The starting design is a 68-residue minibinder that lays two helices against a bacterial MmcQ/YjbR family DNA-binding protein. All structures and binding effects described here are inferred by computation, not observed in experiments.

Target sequence: MTATKALTIDQLDTLCAALPGATRSIKWEVDLVWSVGGKMFVVYCTLGPERGRLSFKVDTDRFLELSDQPGMMAAPYMARAFWICVSEPERYASRTLAEHVRHSYTLVRSRLSKRMQASLPDA

Starting design: SKLKRMILDIVHEMMRQINIMLLGVEAGLEAAGGKDKSLLRIKKTLEDMFEVLMDYVLAADDADDDDN

In silico complex, binder last:
Amino acid sequence: MTATKALTIDQLDTLCAALPGATRSIKWEVDLVWSVGGKMFVVYCTLGPERGRLSFKVDTDRFLELSDQPGMMAAPYMARAFWICVSEPERYASRTLAEHVRHSYTLVRSRLSKRMQASLPDA
Amino acid sequence: SKLKRMILDIVHEMMRQINIMLLGVEAGLEAAGGKDKSLLRIKKTLEDMFEVLMDYVLAADDADDDDN
């Protein structure tokens, strides 16, 4: 089994572009953000001292466990919303990180209003 | 909501400008050997502002559900 580590921007974009209603933007000058229904579900830092860090929302009951994992931490500025930052993405298989991103999308989508959810593509 | 979206756009623009300022402050701190007390205070203030603005962005998800 050949393990691929981390996520490149191309891998992240390929993954997120396949998610119904997901939209791409650059926010705060340096962060690549994917959103659904106008709500962010993944943040990737593209420049500066935090370059390469990937952040996403997790289940509230897994937050402490995940924040305690090697190369993961409570996301700066976003911990109160239960976001995790992967500060050392090279520690993790690309598939594992992709699963976290997809789950974050599911969490964020599920909290959108019913009207917003019905308006998303794939219906 | 057009007003709420306009406010969110302003908040995001403020956060963008803060990140640009933080990049400059970090460069200045590196040039000063990391010990310039005024630059450290400026960095902390900018980080606190960013956190407040991020709280606003994230709270908007919870407060704007007006679906009946």

Target residues are always labelled as such; all others belong to the binder. On helix 1, H12, M15, R16 and N19 gather around target W28, while R16 and I20 meet target E29 in the same loop. On helix 2, F50 and M54 span target W28 and Y77, with E51, D55 and L58 lying along the loop that carries target Y77, M78 and R80. Farther along, D61 meets target K39, and D67 pairs with target R115.

## Round 1

What does V52A do on helix 2?

Prediction: It is disfavored by the calculation. V52 has no steady target contact, yet the variant cannot be placed reliably, so contacts do not explain the loss. The start remains the running best.

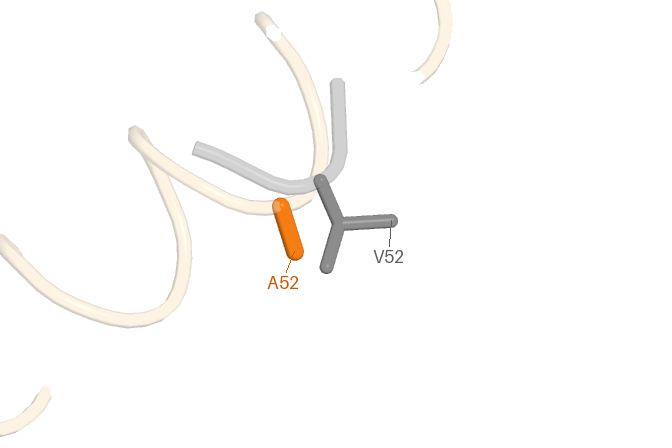
V52A, with no target residue near enough to draw; close-ups show old side chains in gray, new ones in orange and target residues in blue. Only one of the repeated predictions is pictured each time, with dashes for its possible hydrogen bonds; the text counts only contacts that most of the models share.

## Round 2

How do H12N, G24A, E51D and A63D fare together?

Prediction: Predicted affinity falls sharply, and no dependable binding pose emerges. H12 hydrogen-bonds to target W28 and E51 rests on target Y77, while G24 and A63 lack steady contacts. Shortening the two contacting side chains may be responsible.

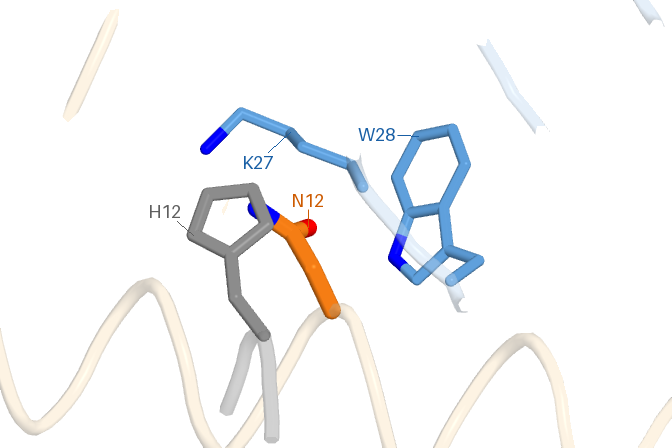
H12N beside target K27 and W28.

## Round 3

What follows from H12F, M15L, L58I and D67S?

Prediction: The variant comes out far behind in the prediction, its placement uncertain. The original residues touch target W28 (H12 and M15), target M78 (L58) and target R115 (D67), so the damage could arise at several sites.

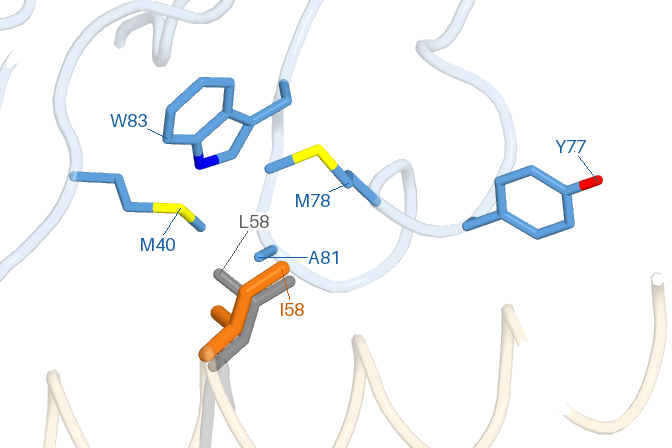
L58I, overlaid on the earlier pose, among target M40, Y77, M78, A81 and W83.

## Round 4

What about R16N, L23S, D55Q and D67E?

Prediction: The calculation strongly disfavors them and settles on no clear pose. Neutral amides cannot keep the salt bridges from R16 and D55 to target E29 and R80, a possible cause. L23 only grazes the target, and D67E preserves its charge.

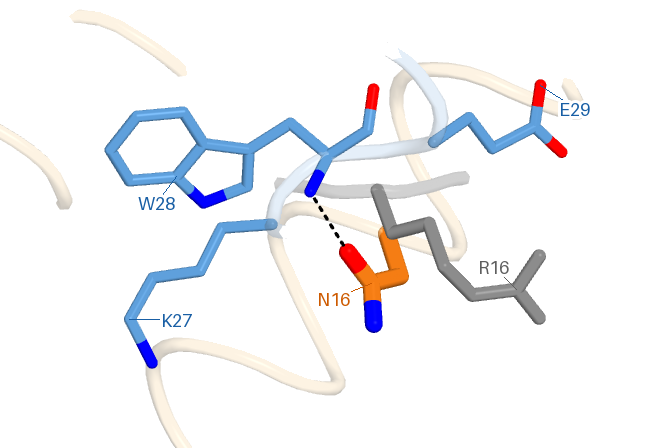
R16N near target K27, W28 and E29.

## Round 5

How does R16M do alone?

Prediction: Predicted affinity falls. R16 lies against target W28 and E29 and pairs with the latter's carboxylate. Methionine offers a long, flexible chain but no charge, which may explain why the variant finds no reliable position.

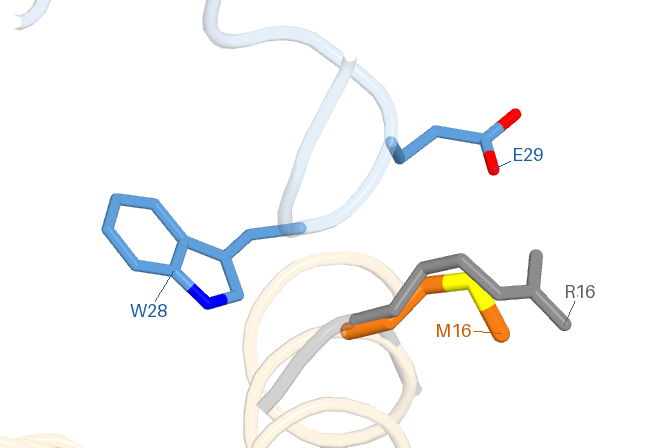
R16M with target W28 and E29.

## Round 6

And R16A at the same position?

Prediction: It comes out far behind in the prediction, without a trustworthy pose. A methyl group presumably gives up both the salt bridge to target E29 and the packing against target W28.

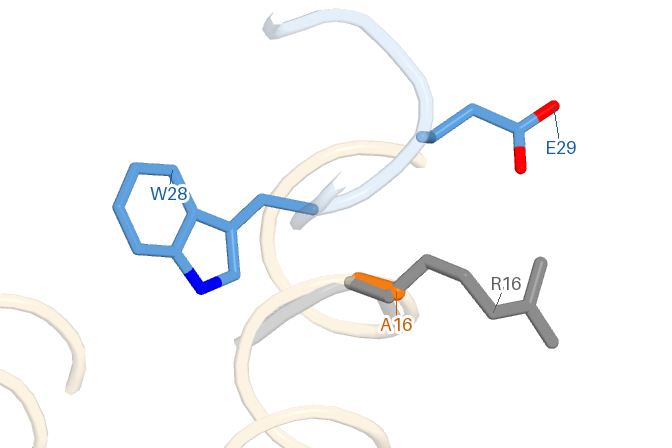
R16A, overlaid on the earlier pose, facing target W28 and E29.

## Round 7

What happens with N19M, F50L, M54V and D61K?

Prediction: Predicted affinity drops steeply, leaving the pose unresolved. Methionine cannot reproduce N19's hydrogen bond to the backbone of target W28, and smaller residues at 50 and 54 offer less surface to target W28 and Y77. D61K also brings positive charge toward target K39. Any of these could contribute.

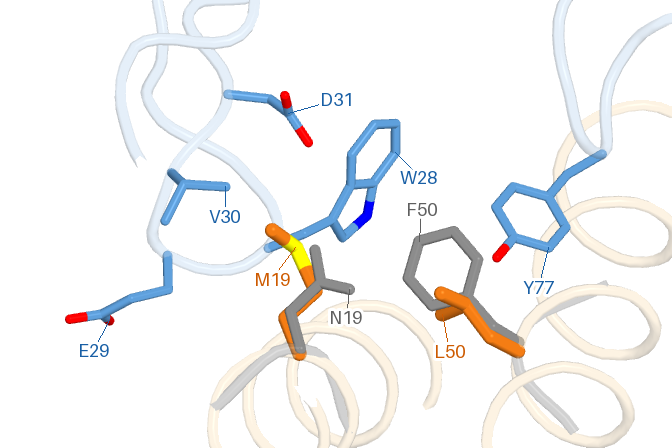
N19M and F50L, overlaid on the earlier pose, with target W28, E29, V30, D31 and Y77.

## Round 8

How do E51R, M54F, D55K and D67L compare with the start?

Prediction: They are heavily disfavored by the calculation, which yields no convincing complex. Two acids near target R80 become basic and may repel it, while a rigid ring may fit poorly where M54 meets target W28, Y77 and M78.

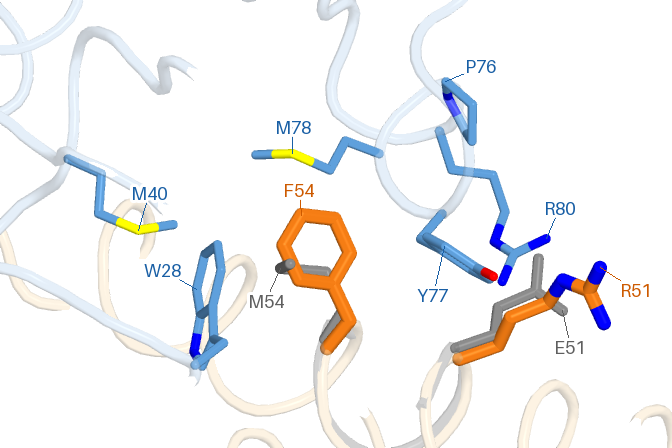
M54F and E51R, overlaid on the earlier pose, near target W28, Y77, M78 and R80.

## Round 9

What is the effect of M15V, N19H, E51L and L58F?

Prediction: This set comes out behind in the prediction. It reshapes two partners of target W28, along with residues touching target Y77 and M78. With no reliable pose, the cause stays open.

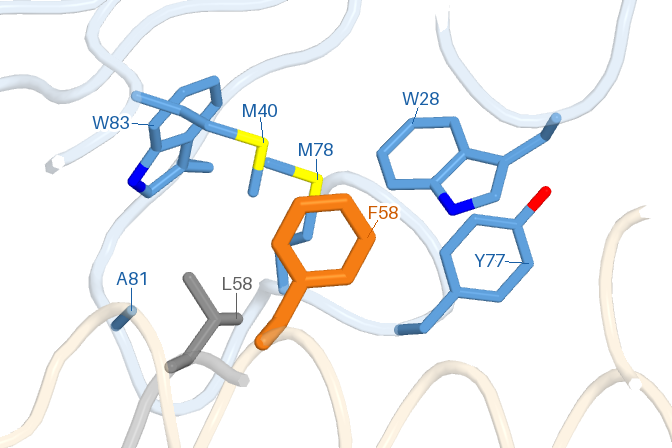
L58F among target W28, M40, Y77, M78, A81 and W83.

## Round 10

What does E51N do by itself?

Prediction: Predicted affinity is about unchanged. N51 touches target P76 instead of target Y77, F50 loses its contact with target Y77, and D55 loses its salt bridge to target R80. This edge seems to tolerate some rearrangement. The mutation is not kept.

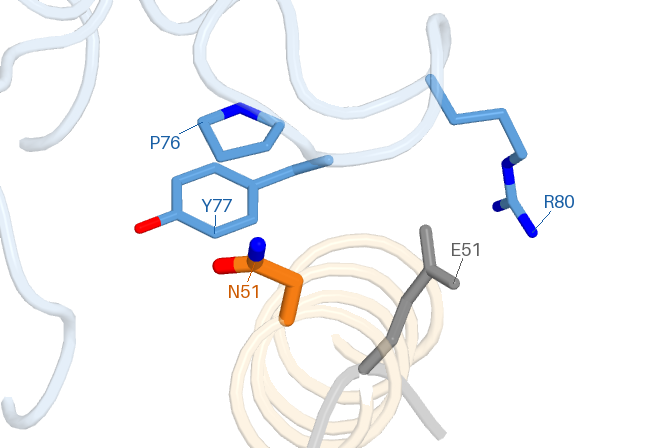
E51N beside target P76, Y77 and R80.

## Round 11

Where do N19L, F50N, D61M and D67F lead?

Prediction: The variant lands far behind in the prediction and cannot be positioned with confidence. It removes N19's hydrogen-bonding amide, F50's ring against target W28 and Y77, and the acids near target K39 and R115. Their separate costs are unknown.

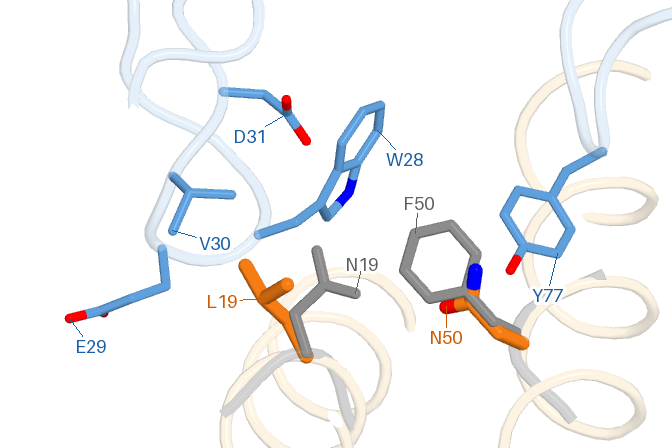
N19L and F50N, overlaid on the earlier pose, with target W28, E29, V30, D31 and Y77.

## Round 12

How does E26H fare on helix 1?

Prediction: Predicted affinity rises. E26 has no steady partner, whereas H26 rests against target P49. A flat imidazole suits a proline ring, and this added packing plausibly explains the gain. E26H is carried forward in the new running best.

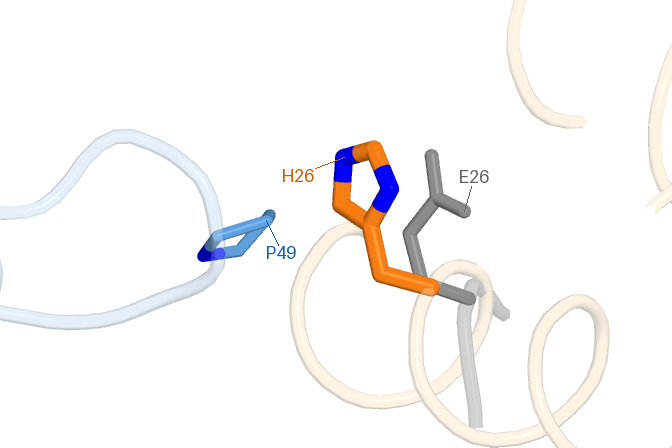
E26H next to target P49.

## Round 13

What comes of adding H12V, N19F, M54I and L58D?

Prediction: The calculation disfavors them by a wide margin, with no dependable pose. In the running best, H12 and N19 hydrogen-bond to target W28, which valine and phenylalanine side chains cannot do. M54I adds branching beside that tryptophan, and L58D puts charge near nonpolar target M78 and A81.

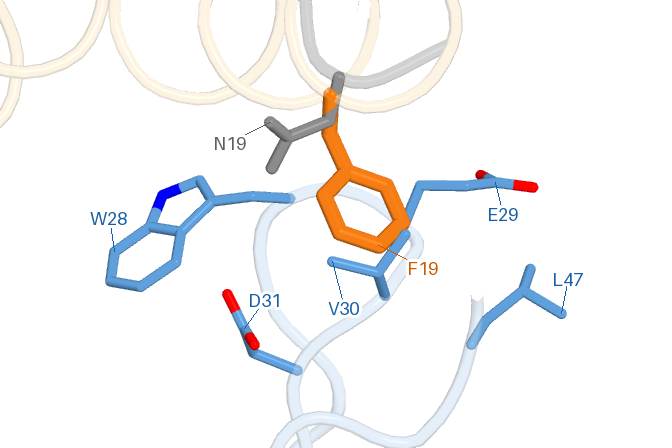
N19F, overlaid on the earlier pose, near target W28, E29, V30, D31 and L47.

## Round 14

What does H12D do alone?

Prediction: Predicted affinity falls greatly, and the placement becomes uncertain. H12 both leans on target W28 and hydrogen-bonds to it. Aspartate can accept hydrogen bonds, but a short, charged side chain probably cannot replace the ring.

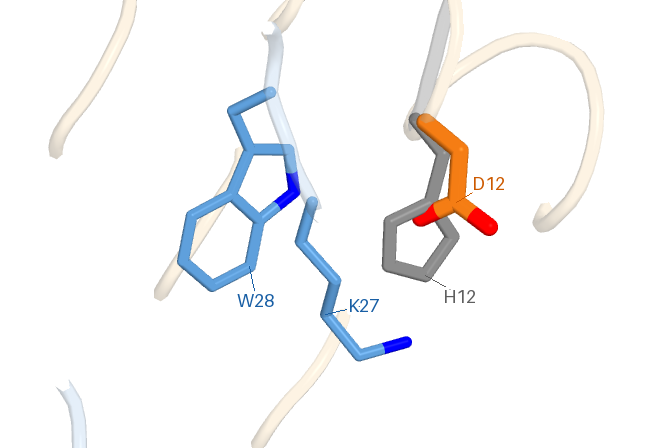
H12D, overlaid on the earlier pose, beside target K27 and W28.

## Round 15

How does R16L compare with the running best?

Prediction: It comes out far behind in the prediction, lacking a clear pose. Like methionine and alanine, leucine cannot form a salt bridge with target E29. Hydrophobic bulk beside target W28 appears insufficient here.

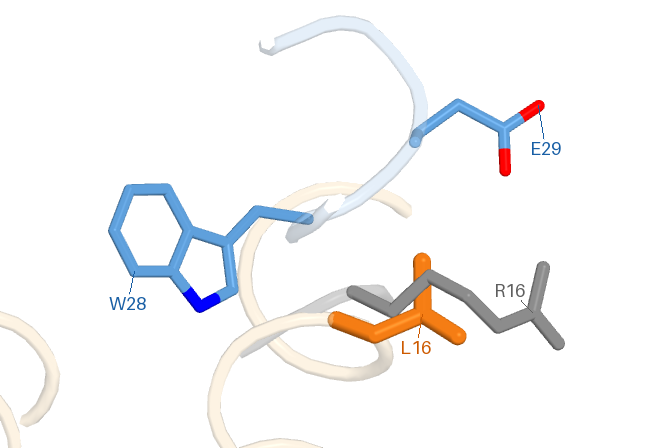
R16L with target W28 and E29.

## Round 16

What about M54V on its own?

Prediction: It is strongly disfavored by the calculation, and no reliable complex forms. M54 touches target W28, Y77 and M78, linking two loops. Short, branched valine probably cannot span that space, and it is also less suited to a helix.

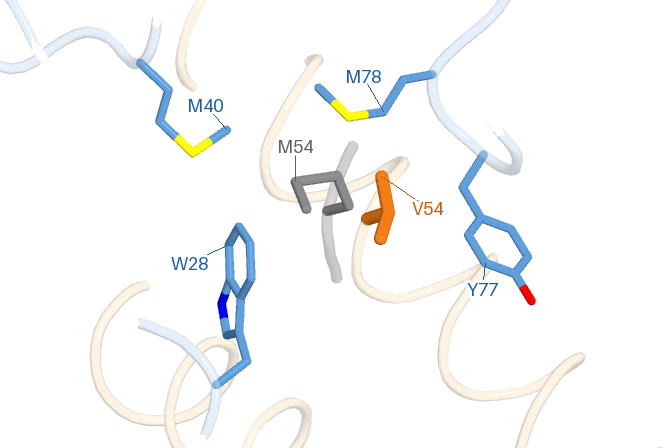
M54V among target W28, M40, Y77 and M78.

## Round 17

What does D61E do late in helix 2?

Prediction: Predicted affinity rises sharply. D61 touches target K39 and makes a backbone hydrogen bond to it. E61 loses that bond but keeps the packing, and it also reaches target M40, lying against it and hydrogen-bonding to its backbone. Since the charge is unchanged, the extra methylene likely matters. Although N19 loses its packing against target W28, D61E joins E26H in the running best.

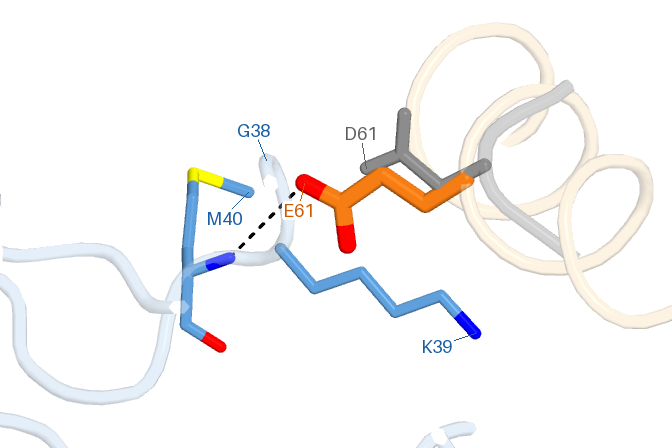
D61E beside target G38, K39 and M40.

## Round 18

How do N19K, G28L, E51Q and E61Q fare together?

Prediction: They come out ahead in the prediction, and all four are carried forward. K19 gives up the hydrogen bond to the backbone of target W28, but lies along target W28 and V30 and forms a salt bridge with target D31. Q51 stays against target Y77, trading a salt bridge with target R80 for a hydrogen bond to the tyrosine's backbone.

Q61 keeps the contacts with target M40 and regains the backbone hydrogen bond to target K39. The binder's L28, like the glycine before it, has no steady target contact. Elsewhere, H12 now touches target K27, L58 meets target A81, and D62 pairs with target K57. No single mutation can be given the credit.

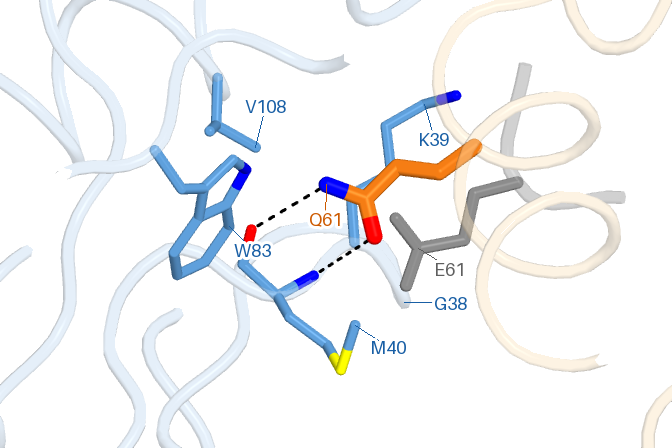
E61Q among target G38, K39, M40, W83 and V108.

## Round 19

What is the effect of D62E?

Prediction: The variant comes out about level in the prediction. E62 retains D62's salt bridge to target K57 and backbone hydrogen bond to target R111, and adds a salt bridge to that arginine. The extra contact brings no evident gain, so D62 stays.

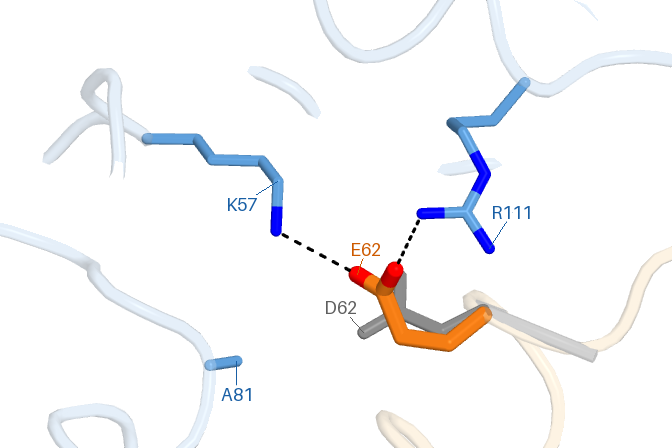
D62E near target K57, A81 and R111.

## The overall best

The best design is that of round 18, which differs from the start by N19K, E26H, G28L, E51Q and D61Q. It comes out far ahead of the start in the prediction, with a confidently modelled interface.

Final design: SKLKRMILDIVHEMMRQIKIMLLGVHALLEAAGGKDKSLLRIKKTLEDMFQVLMDYVLAAQDADDDDN

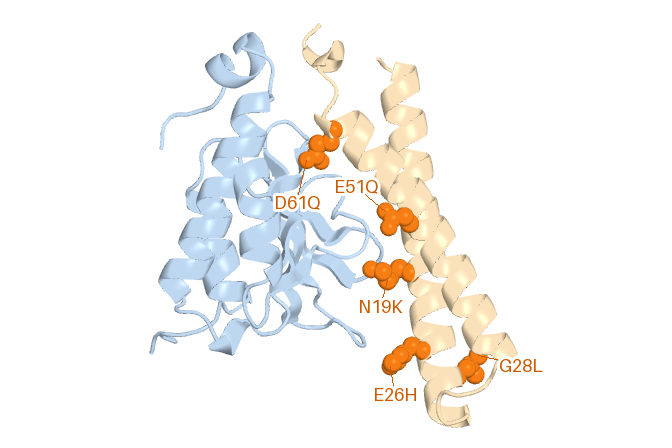
The final complex, with the target pale blue, the binder pale orange and side chains that differ from the start as orange spheres.

## What this target wants

The predictions favor a binder that surrounds target W28 using positions 12, 15, 16, 19, 50 and 54. Single mutations give the clearest guidance at three of them: histidine at 12 for ring packing and a hydrogen bond, arginine at 16 to pair with target E29, and flexible methionine at 54 to reach target Y77 and M78. M15, F50 and L58 supply further nonpolar contact, though they are varied only in groups.

Around this core, the calculation favors histidine at 26 against target P49, and glutamate or glutamine at 61, long enough to reach the backbone of target M40. Lysine at 19, facing target D31, and glutamine at 51, on target Y77, are favored as part of a combination. Either acid at 62 can pair with target K57.

The predictions argue against nonpolar replacements for R16, aspartate at 12, valine at 54 and alanine at 52, even though that last position has no steady target contact. They favor preserving the packing around target W28 while extending the binder's reach toward target P49 and M40.